# Shaping a minibinder against a Rhodobacterales sulfotransferase family protein

Target sequence (possibly one domain of the protein): MSLRVINLGLPKTGTTTLARALKMAGFRVADHRVRAKQTDVARLHGEFVADLLYRGYFETGDPGAHFADFNALTELSLLRGGKSLWPQMDFALIDAIRRYHPKVLFLGSRRDSWDVSQSMLAWSDLGMDRLPASDIPGLPEGYGETTKERMQWIDGHYAHLTAMFSGDAAYLEFDVKNPGAQAAVGAHLGVDLPWWGRANANPNRGKLA

Starting minibinder, 76 residues: EIDYYKIEVYNYPRKREYSVIAYLEDGEIKLKKDGKNLPVKNMLEDEIEFIIDALEKEFDREFEEEEKKKIREFFR

Computed backbone of the complex, before any changes:
């Protein structure tokens, strides 16, 4: 199938909510990682969306080449195990997606940048590799240690998306916490979203009784 | 001390809220009541599936059907 919905939001911006809402609306969603039960194509099991997007792009020109069983991608980036891949920040990759999947619509899930920064600092954080890290677009090595630097980077991403899609109806930015988000996303995609929620996974350390 | 997650879930159309504590013990997911998890027996299937999605993502693993059944039994 062709890609129909791609979320360009950062991690910790409600991507799990979006993935679930789209699944319940009938989309075939890959969220961060392809699960074995989602496809009979064994080579894709456990593969990261970020890796598959770049593999498709460099192998064929089409970033979506490995997503025949999916029509929606909701969390694109990977910061883990020495890898730092940020497809949502890569104009050339996004442009290639649009050329090969001309009906695709984009979303930009976001939250307050301070809240996102705090979520990224949690010990279970952006995977196992911490900020600051190397090879992050817009965040050179040695930056990202302060809340101000992280918020600048976060805000910069959404400012970039706003500029990239200026005057273009293909893109909708939303905050999962806004009461109107469900209806706005549904209208943008031309579907009825039967479910909308929020899940916060808050890491802690302590004793359990 | 152990590392654990508080998973707070809100179903906006139905105005329902609940939470659960989740952690790993010997590679297995363990769940514990959070004091906020009031209507556990009234939890909807889509809400339970949403918790499973959140847990798979936070623990970076795909649960087997046996594990999913154990998670569902916790909310029964």
């Amino acid at each position: 199938m062709s890609l129909r919905v791609i979320n360009l939001g950062l991690p910790k911006t409600g991507t799990t909510t979006l993935a679930r809402a789209l699944k319940m609306a009938g989309f075939r969603v890959a969220d961060h990682r392809v699960r074995a039960k989602q496809t009979d194509v064994a080579r894709l099991h456990g593969e990261f969306v970020a890796d598959l997007l770049y593999r498709g792009y460099f192998e064929t020109g089409d970033p979506g080449a490995h997503f025949a069983d999916f029509n929606a991608l909701t969390e694109l980036s990977l910061l883990r195990g020495g890898k730092s891949l940020w497809p949502q920040m890569d104009f050339a990759l996004i442009d290639a997606i649009r050329r090969y999947h001309p009906k695709v619509l984009f979303l930009g899930s976001r939250r307050d940048s301070w809240d996102v920064s705090q979520s990224m600092l949690a010990w279970s954080d952006l995977g196992m590799d911490r900020l600051p890290a190397s090879d992050i677009p817009g965040l050179p090595e040695g930056y990202g240690e302060t809340t101000k630097e992280r918020m600048q980077w976060i805000d910069g991403h959404y400012a970039h998306l706003t500029a990239m899609f200026s005057g273009d109806a293909a893109y909708l930015e939303f905050d999962v916490k806004n009461p109107g988000a469900q209806a706005a996303v549904g209208a943008h995609l031309g579907v009825d979203l039967p479910w909308w929620g929020r899940a916060n996974a808050n890491p802690n350390r302590g004793k359990l009784a | 001390e152990i590392d654990y997650y508080k998973i707070e879930v809100y179903n906006y159309p139905r105005k329902r809220e609940y939470s659960v504590i989740a952690y790993l013990e010997d590679g297995e997911i363990k769940l514990k009541k959070d004091g906020k998890n009031l209507p556990v027996k009234n939890m909807l299937e889509d809400e339970i599936e949403f918790i499973i999605d959140a847990l798979e993502k936070e623990f970076d693993r795909e649960f087997e059907e046996e594990e999913k059944k154990k998670i569902r039994e916790f909310f029964r």

The binder's first strand pairs, backbone to backbone, with the target's W196 to G206 stretch. Its first helix lies against target T16, T17 and R20, and the end of that helix and the next loop meet a charged patch including target K12, D31, R33, R35, E75 and R80.

All structures and binding effects here come from a prediction model, not from the laboratory. Each step is compared with the baseline, the best design so far, and swaps always name binder residues.

## The helix face near target R20

Step 1 is D53->W, and predicted binding is essentially unchanged. Binder D53 forms a salt bridge with target R20. Tryptophan gives that up, lying against target K23 and R35 and making a backbone hydrogen bond to R35. The new contacts may roughly repay the lost charge pair. The baseline keeps D53.

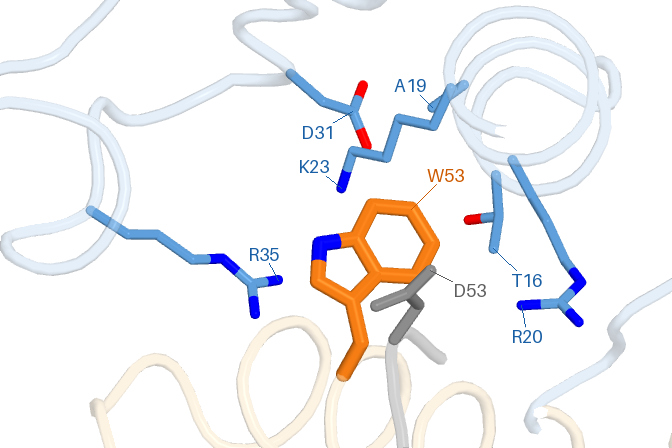
D53->W near target R20, K23 and R35, with the old side chain in gray, the new one in orange and target residues in blue. Each close-up shows one of several predicted models, with close polar atoms joined by dashes; some don't hold up in repeat predictions, and the text doesn't count them.

Step 2, E1->Q + D46->E + F50->D, is predicted to impair binding and is dropped. Binder F50 nestles among target T16, T17, R20, W195 and G197 to A199, whereas aspartate reaches only R20, forming a salt bridge as binder D53 loses its own. Q1 gives up a salt bridge with target R205, and E46 loses the faint contacts of D46. Removing the ring is a plausible cause, but the swaps are not separated.

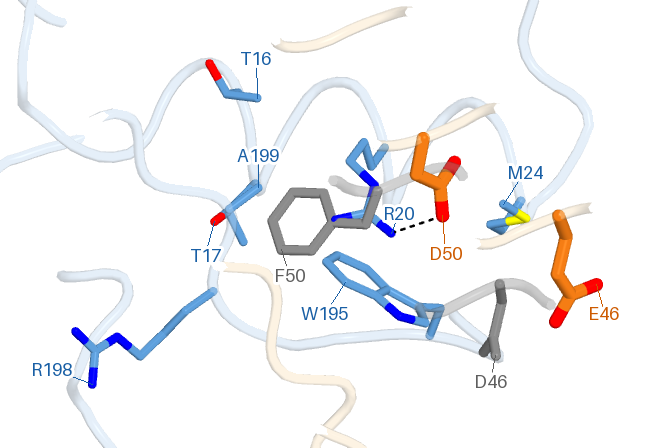
F50->D and D46->E, with target T16, T17, R20, M24, W195, R198 and A199.

## The paired strand and the loop after the helix

With D3->L + E8->T + P13->N in step 3, predicted affinity increases. Binder L3 trades a salt bridge with target R205 for nonpolar contact with the same residue, whose side chain has a long hydrocarbon stem. T8, a good strand former, keeps the backbone pairing with target N200 but loses the hydrogen bond to N202. N13 hydrogen bonds to the backbone of target W196, where proline only rested against that residue. The credit cannot be divided, and all three enter the baseline.

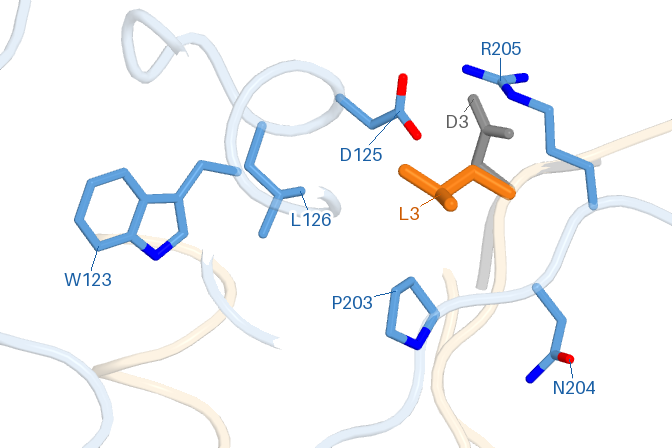
D3->L, with target D125, L126 and P203 to R205.

Step 4 tries K6->N, which makes no real difference in silico. Either residue pairs with target N202 through the backbone, and asparagine adds a hydrogen bond to N204. Such a bond may gain little if it merely replaces one to water. The baseline stays as it is.

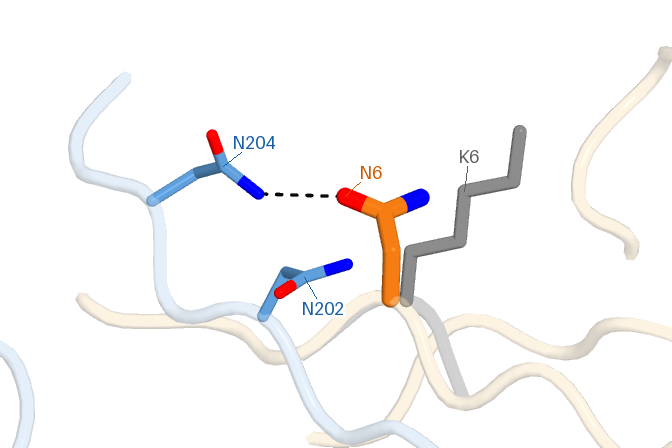
K6->N beside target N202 and N204.

In step 5, R61->K is predicted to improve binding and joins the baseline. Binder R61 only grazes target R35, and lysine has no consistent partner here, although neighboring binder D60 gains contact with target R80. Taking an arginine away from R35 might help the loop settle, but the charge is the same and the contacts offer no clear explanation.

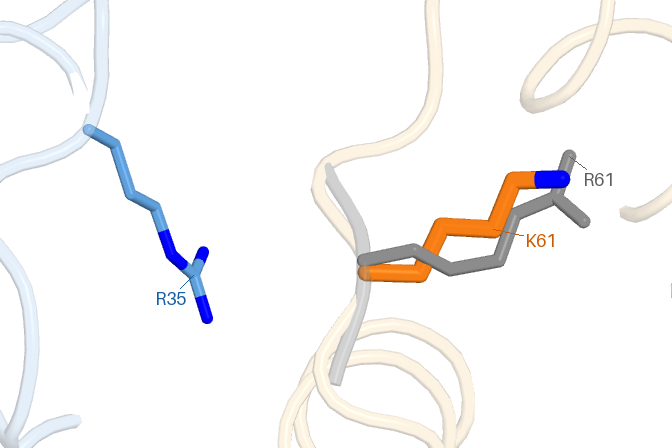
R61->K near target R35.

## The helix side chains

Step 6 makes the swap K57->S, and predicted binding is reduced. Binder K57 hydrogen bonds to target T15 and T16 and forms salt bridges with D31 and E75. Serine is short and uncharged, and just brushes T16. The site appears to need a positive group delivered at the right distance, so lysine stays.

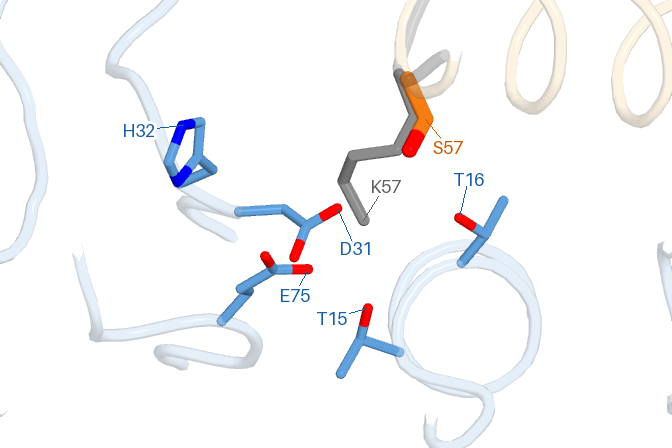
K57->S, with target T15, T16, D31, H32 and E75.

F50->L, step 7, underperforms in silico and is not kept. Leucine retains much of the ring's neighborhood but misses target T17 and G197. Binder Y12 and N13 also lose their hydrogen bonds to the target's W196 backbone. Being hydrophobic seems insufficient here, and the flat ring may also help seat the adjacent loop.

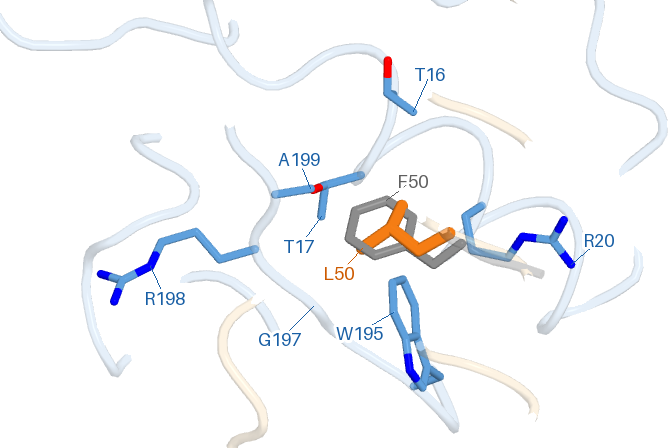
F50->L among target T16, T17, R20, W195 and G197 to A199.

## The strand's ends and the helix edges

For Y4->D + N13->Q in step 8, predicted affinity decreases sharply. Binder Y4 covers target N204, G206 and L208. Aspartate holds on to N204 alone, and binder I2 loses its backbone pairing with G206. Q13 preserves the hydrogen bond to target W196 and adds contact with W195 and W196. Fraying at the start of the strand looks the likelier cause, though neither swap is tested alone. Both are discarded.

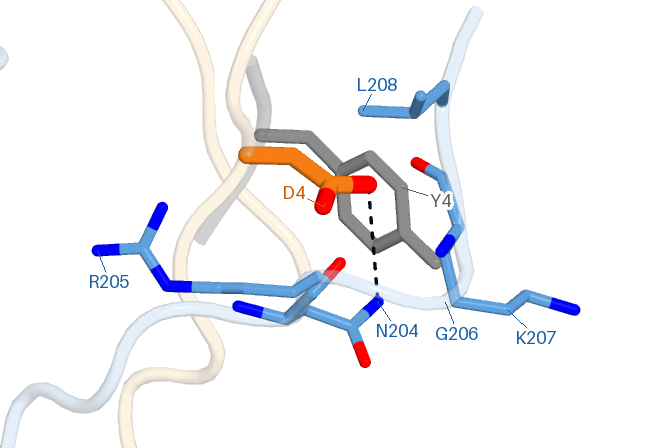
Y4->D along target N204 to L208.

Step 9, E17->D + E58->I, is computed to be unfavorable and is also left behind. Binder E58 has a salt bridge with target K12 and touches L126 and A201. Isoleucine sits against W123 and A201 but cannot pair with the lysine. D17 loses the marginal contact of E17 with target R198. The missing K12 bridge is a reasonable suspect, though the swaps remain confounded.

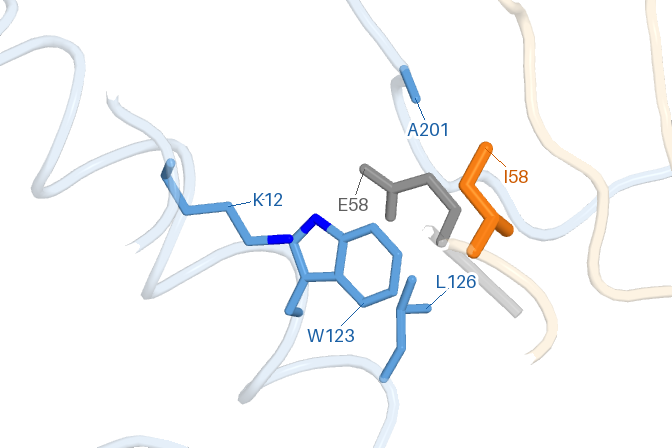
E58->I, with target K12, W123, L126 and A201.

Step 10 is D53->T, and predicted binding is greatly reduced, so D53 remains. The salt bridge with target R20 goes, and threonine only skims T16 and R20. Tryptophan also lost that bridge, but found other surface to hold. Threonine offers no such compensation, and its branched side chain is a poor helix former, which may add to the cost.

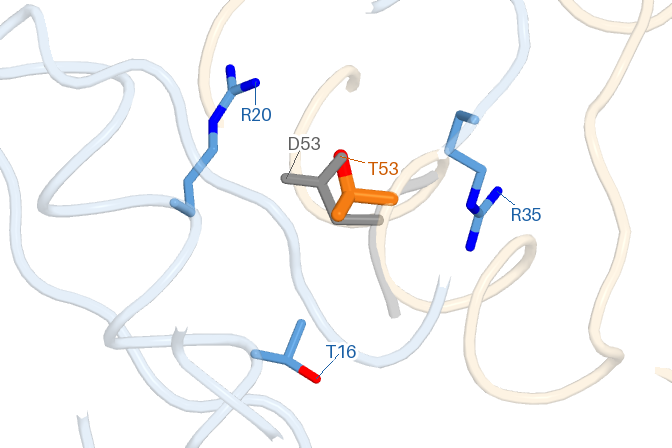
D53->T near target T16, R20 and R35.

Step 11 combines E1->R + N11->H + E17->P and is predicted to impair binding severely. Binder R1 touches target G206 just as E1 does. H11 loses slight contacts with target W195 and W196, and P17 with R198, while binder Y12 comes unpaired from W196. Proline lacks a backbone NH and could distort the binder's second strand, but any of the swaps may contribute. None is kept.

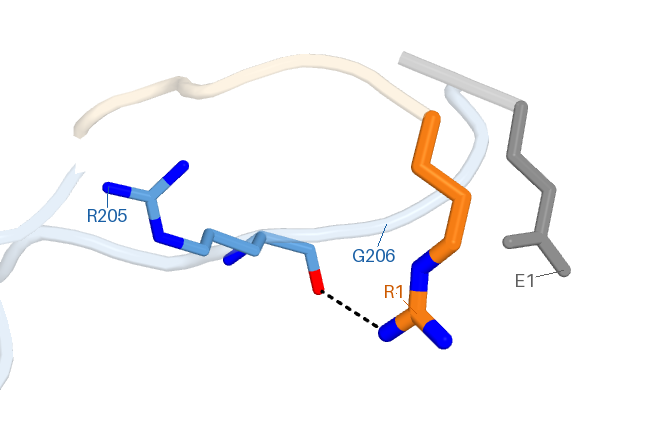
E1->R beside target R205 and G206.

## Strand side chains and their helix neighbors

K6->R in step 12 leaves predicted binding about the same. Arginine keeps the charge and the backbone pairing with target N202 and adds nothing new. With step 4, this suggests that the position works mainly through its backbone. The baseline is unaltered.

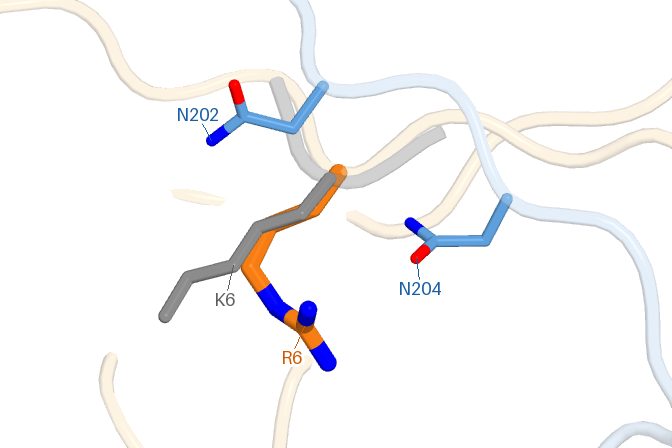
K6->R beside target N202 and N204.

Predicted affinity decreases with L3->V, step 13. In the baseline, binder L3 leans on target D125 and R205, while valine makes only glancing contact with N204 and R205. Valine generally suits strands, so its shorter reach is the more likely problem. Leucine is retained.

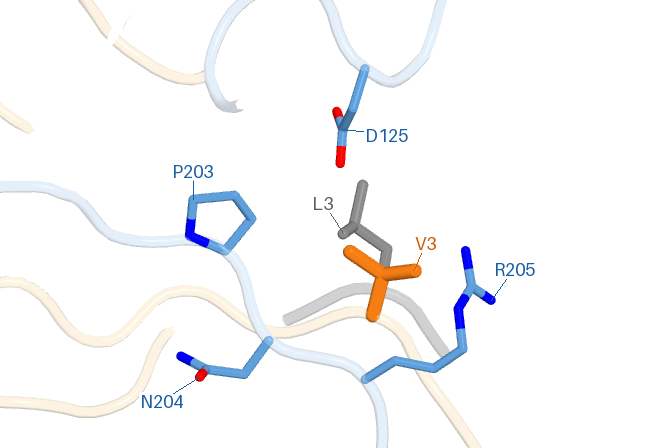
L3->V, with target D125 and P203 to R205.

Step 14, K6->Y + K57->D, underperforms by a wide margin in silico and is rejected. Binder Y6 maintains the backbone pairing with target N202. D57 loses the lysine's whole polar network and places a negative charge near target E75, and binder E62 lets go of target A36 and K37. Steps 4, 6 and 12 point toward the charge reversal as the main cause, although tyrosine is not tested alone.

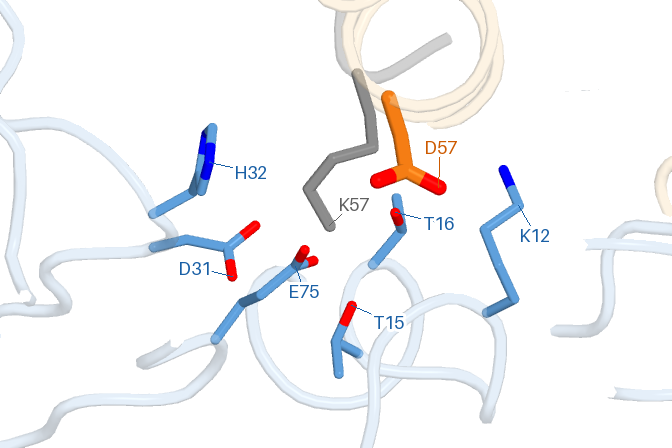
K57->D, with target K12, T15, T16, D31, H32 and E75.

In step 15, K6->N + A54->V is computed to be favorable, and both swaps enter the baseline. Binder N6 again adds a hydrogen bond to target N204. A54 hardly reaches target T16 and A199, whereas the larger valine fits against A199, plausibly filling a small gap. K6->N was neutral on an earlier baseline, which suggests that valine supplies the gain, but A54->V is never tried by itself.

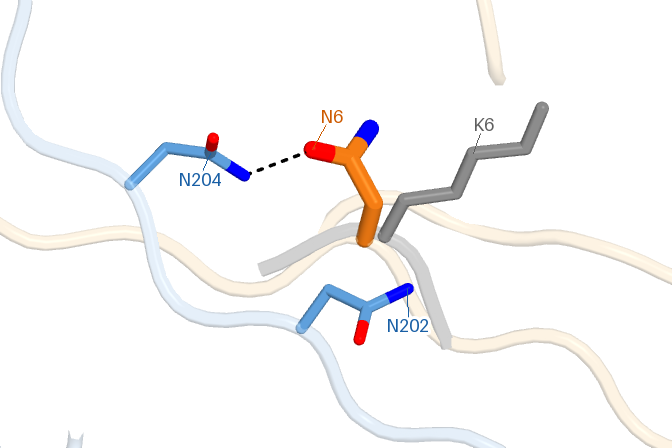
K6->N next to target N202 and N204.

## The outer loops and the helix center

Step 16 brings L38->M + E64->D, and predicted binding is unchanged. Both are conservative swaps in binder loops, and neither position has lasting contact with the target before or after. They are not carried forward.

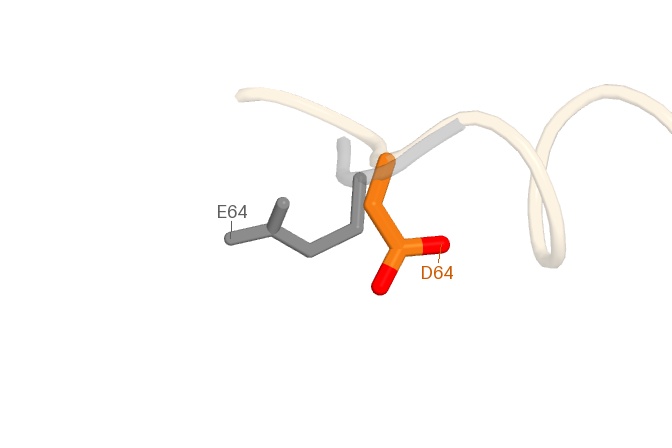
E64->D, with no target residue close enough to be drawn.

With F50->W in step 17, predicted affinity decreases steeply, and phenylalanine stays. Tryptophan still touches target R20, W195 and G197 to A199 but loses T16 and T17, and the salt bridge from binder E58 to target K12 disappears. The larger ring may shift the helix. Together with the leucine result, this suggests a pocket that selects for shape as well as hydrophobicity.

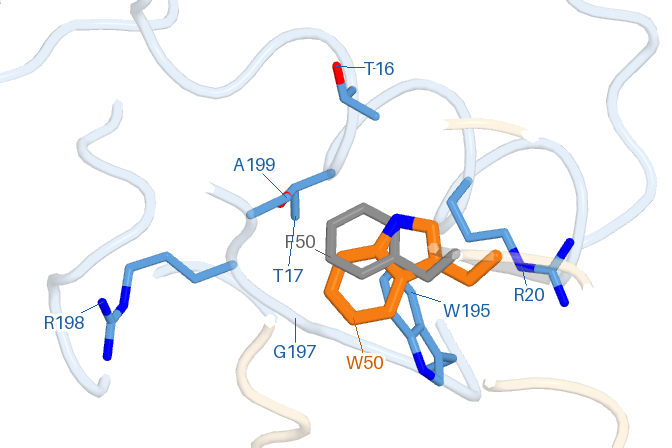
F50->W among target T16, T17, R20, W195 and G197 to A199.

Step 18 is I7->F + K57->R, which is predicted to impair binding and is not adopted. Binder F7 contacts target A201, as isoleucine does. R57 keeps the salt bridge with target E75 and meets H32 and W123, but loses D31, T15 and T16. Arginine's broad head may fit this site less well than lysine's compact tip, though F7 could share the blame.

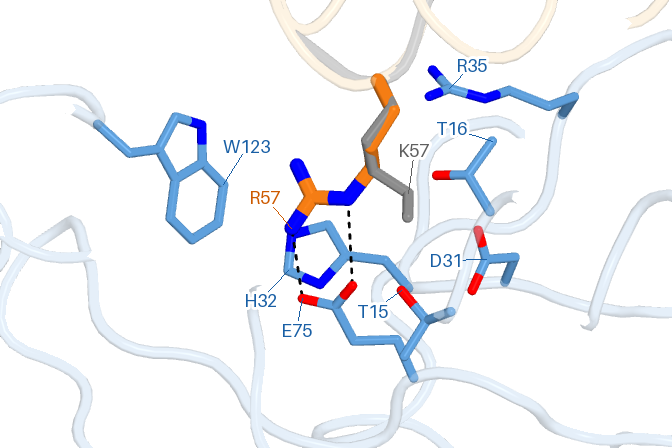
K57->R, with target T15, T16, D31, H32, R35, E75 and W123.

## What this target wants from a binder

The best design is the baseline from step 15, carrying D3->L + K6->N + E8->T + P13->N + A54->V + R61->K. It far outperforms the start in silico, and its interface is modelled with confidence.

Final sequence: EILYYNITVYNYNRKREYSVIAYLEDGEIKLKKDGKNLPVKNMLEDEIEFIIDVLEKEFDKEFEEEEKKKIREFFR

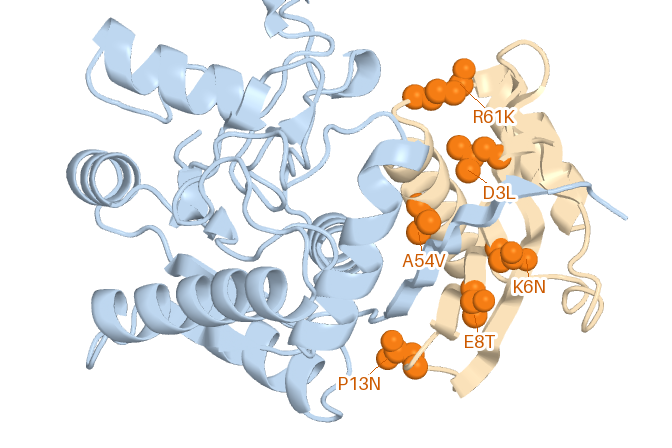
The whole final complex, with the target in pale blue, the binder in pale orange and side chains that differ from the start as orange spheres.

The predictions favor a binder strand that stays paired with target W196 to G206. Along it, binder position 3 does better with leucine than valine, and Y4 covers the surface around target G206 and L208. Position 6 accepts lysine, arginine or asparagine. T8 and N13 belong to a favorable combination, while K61 is preferred to arginine for reasons that remain unclear.

On the binder's helix, the predictions favor phenylalanine at 50 and lysine at 57, facing target D31 and E75. Position 53 appears to need either an acid for target R20 or enough bulk to make other contacts. Valine at 54 against target A199 and glutamate at 58 beside target K12 are supported only by combined swaps.

The changes predicted to be worth avoiding are a smaller or larger hydrophobe at 50, threonine at 53, and shortening K57. Reversing the charge at 57, aspartate at 4 and proline at 17 each appear in a design with a large predicted loss, though always alongside other swaps.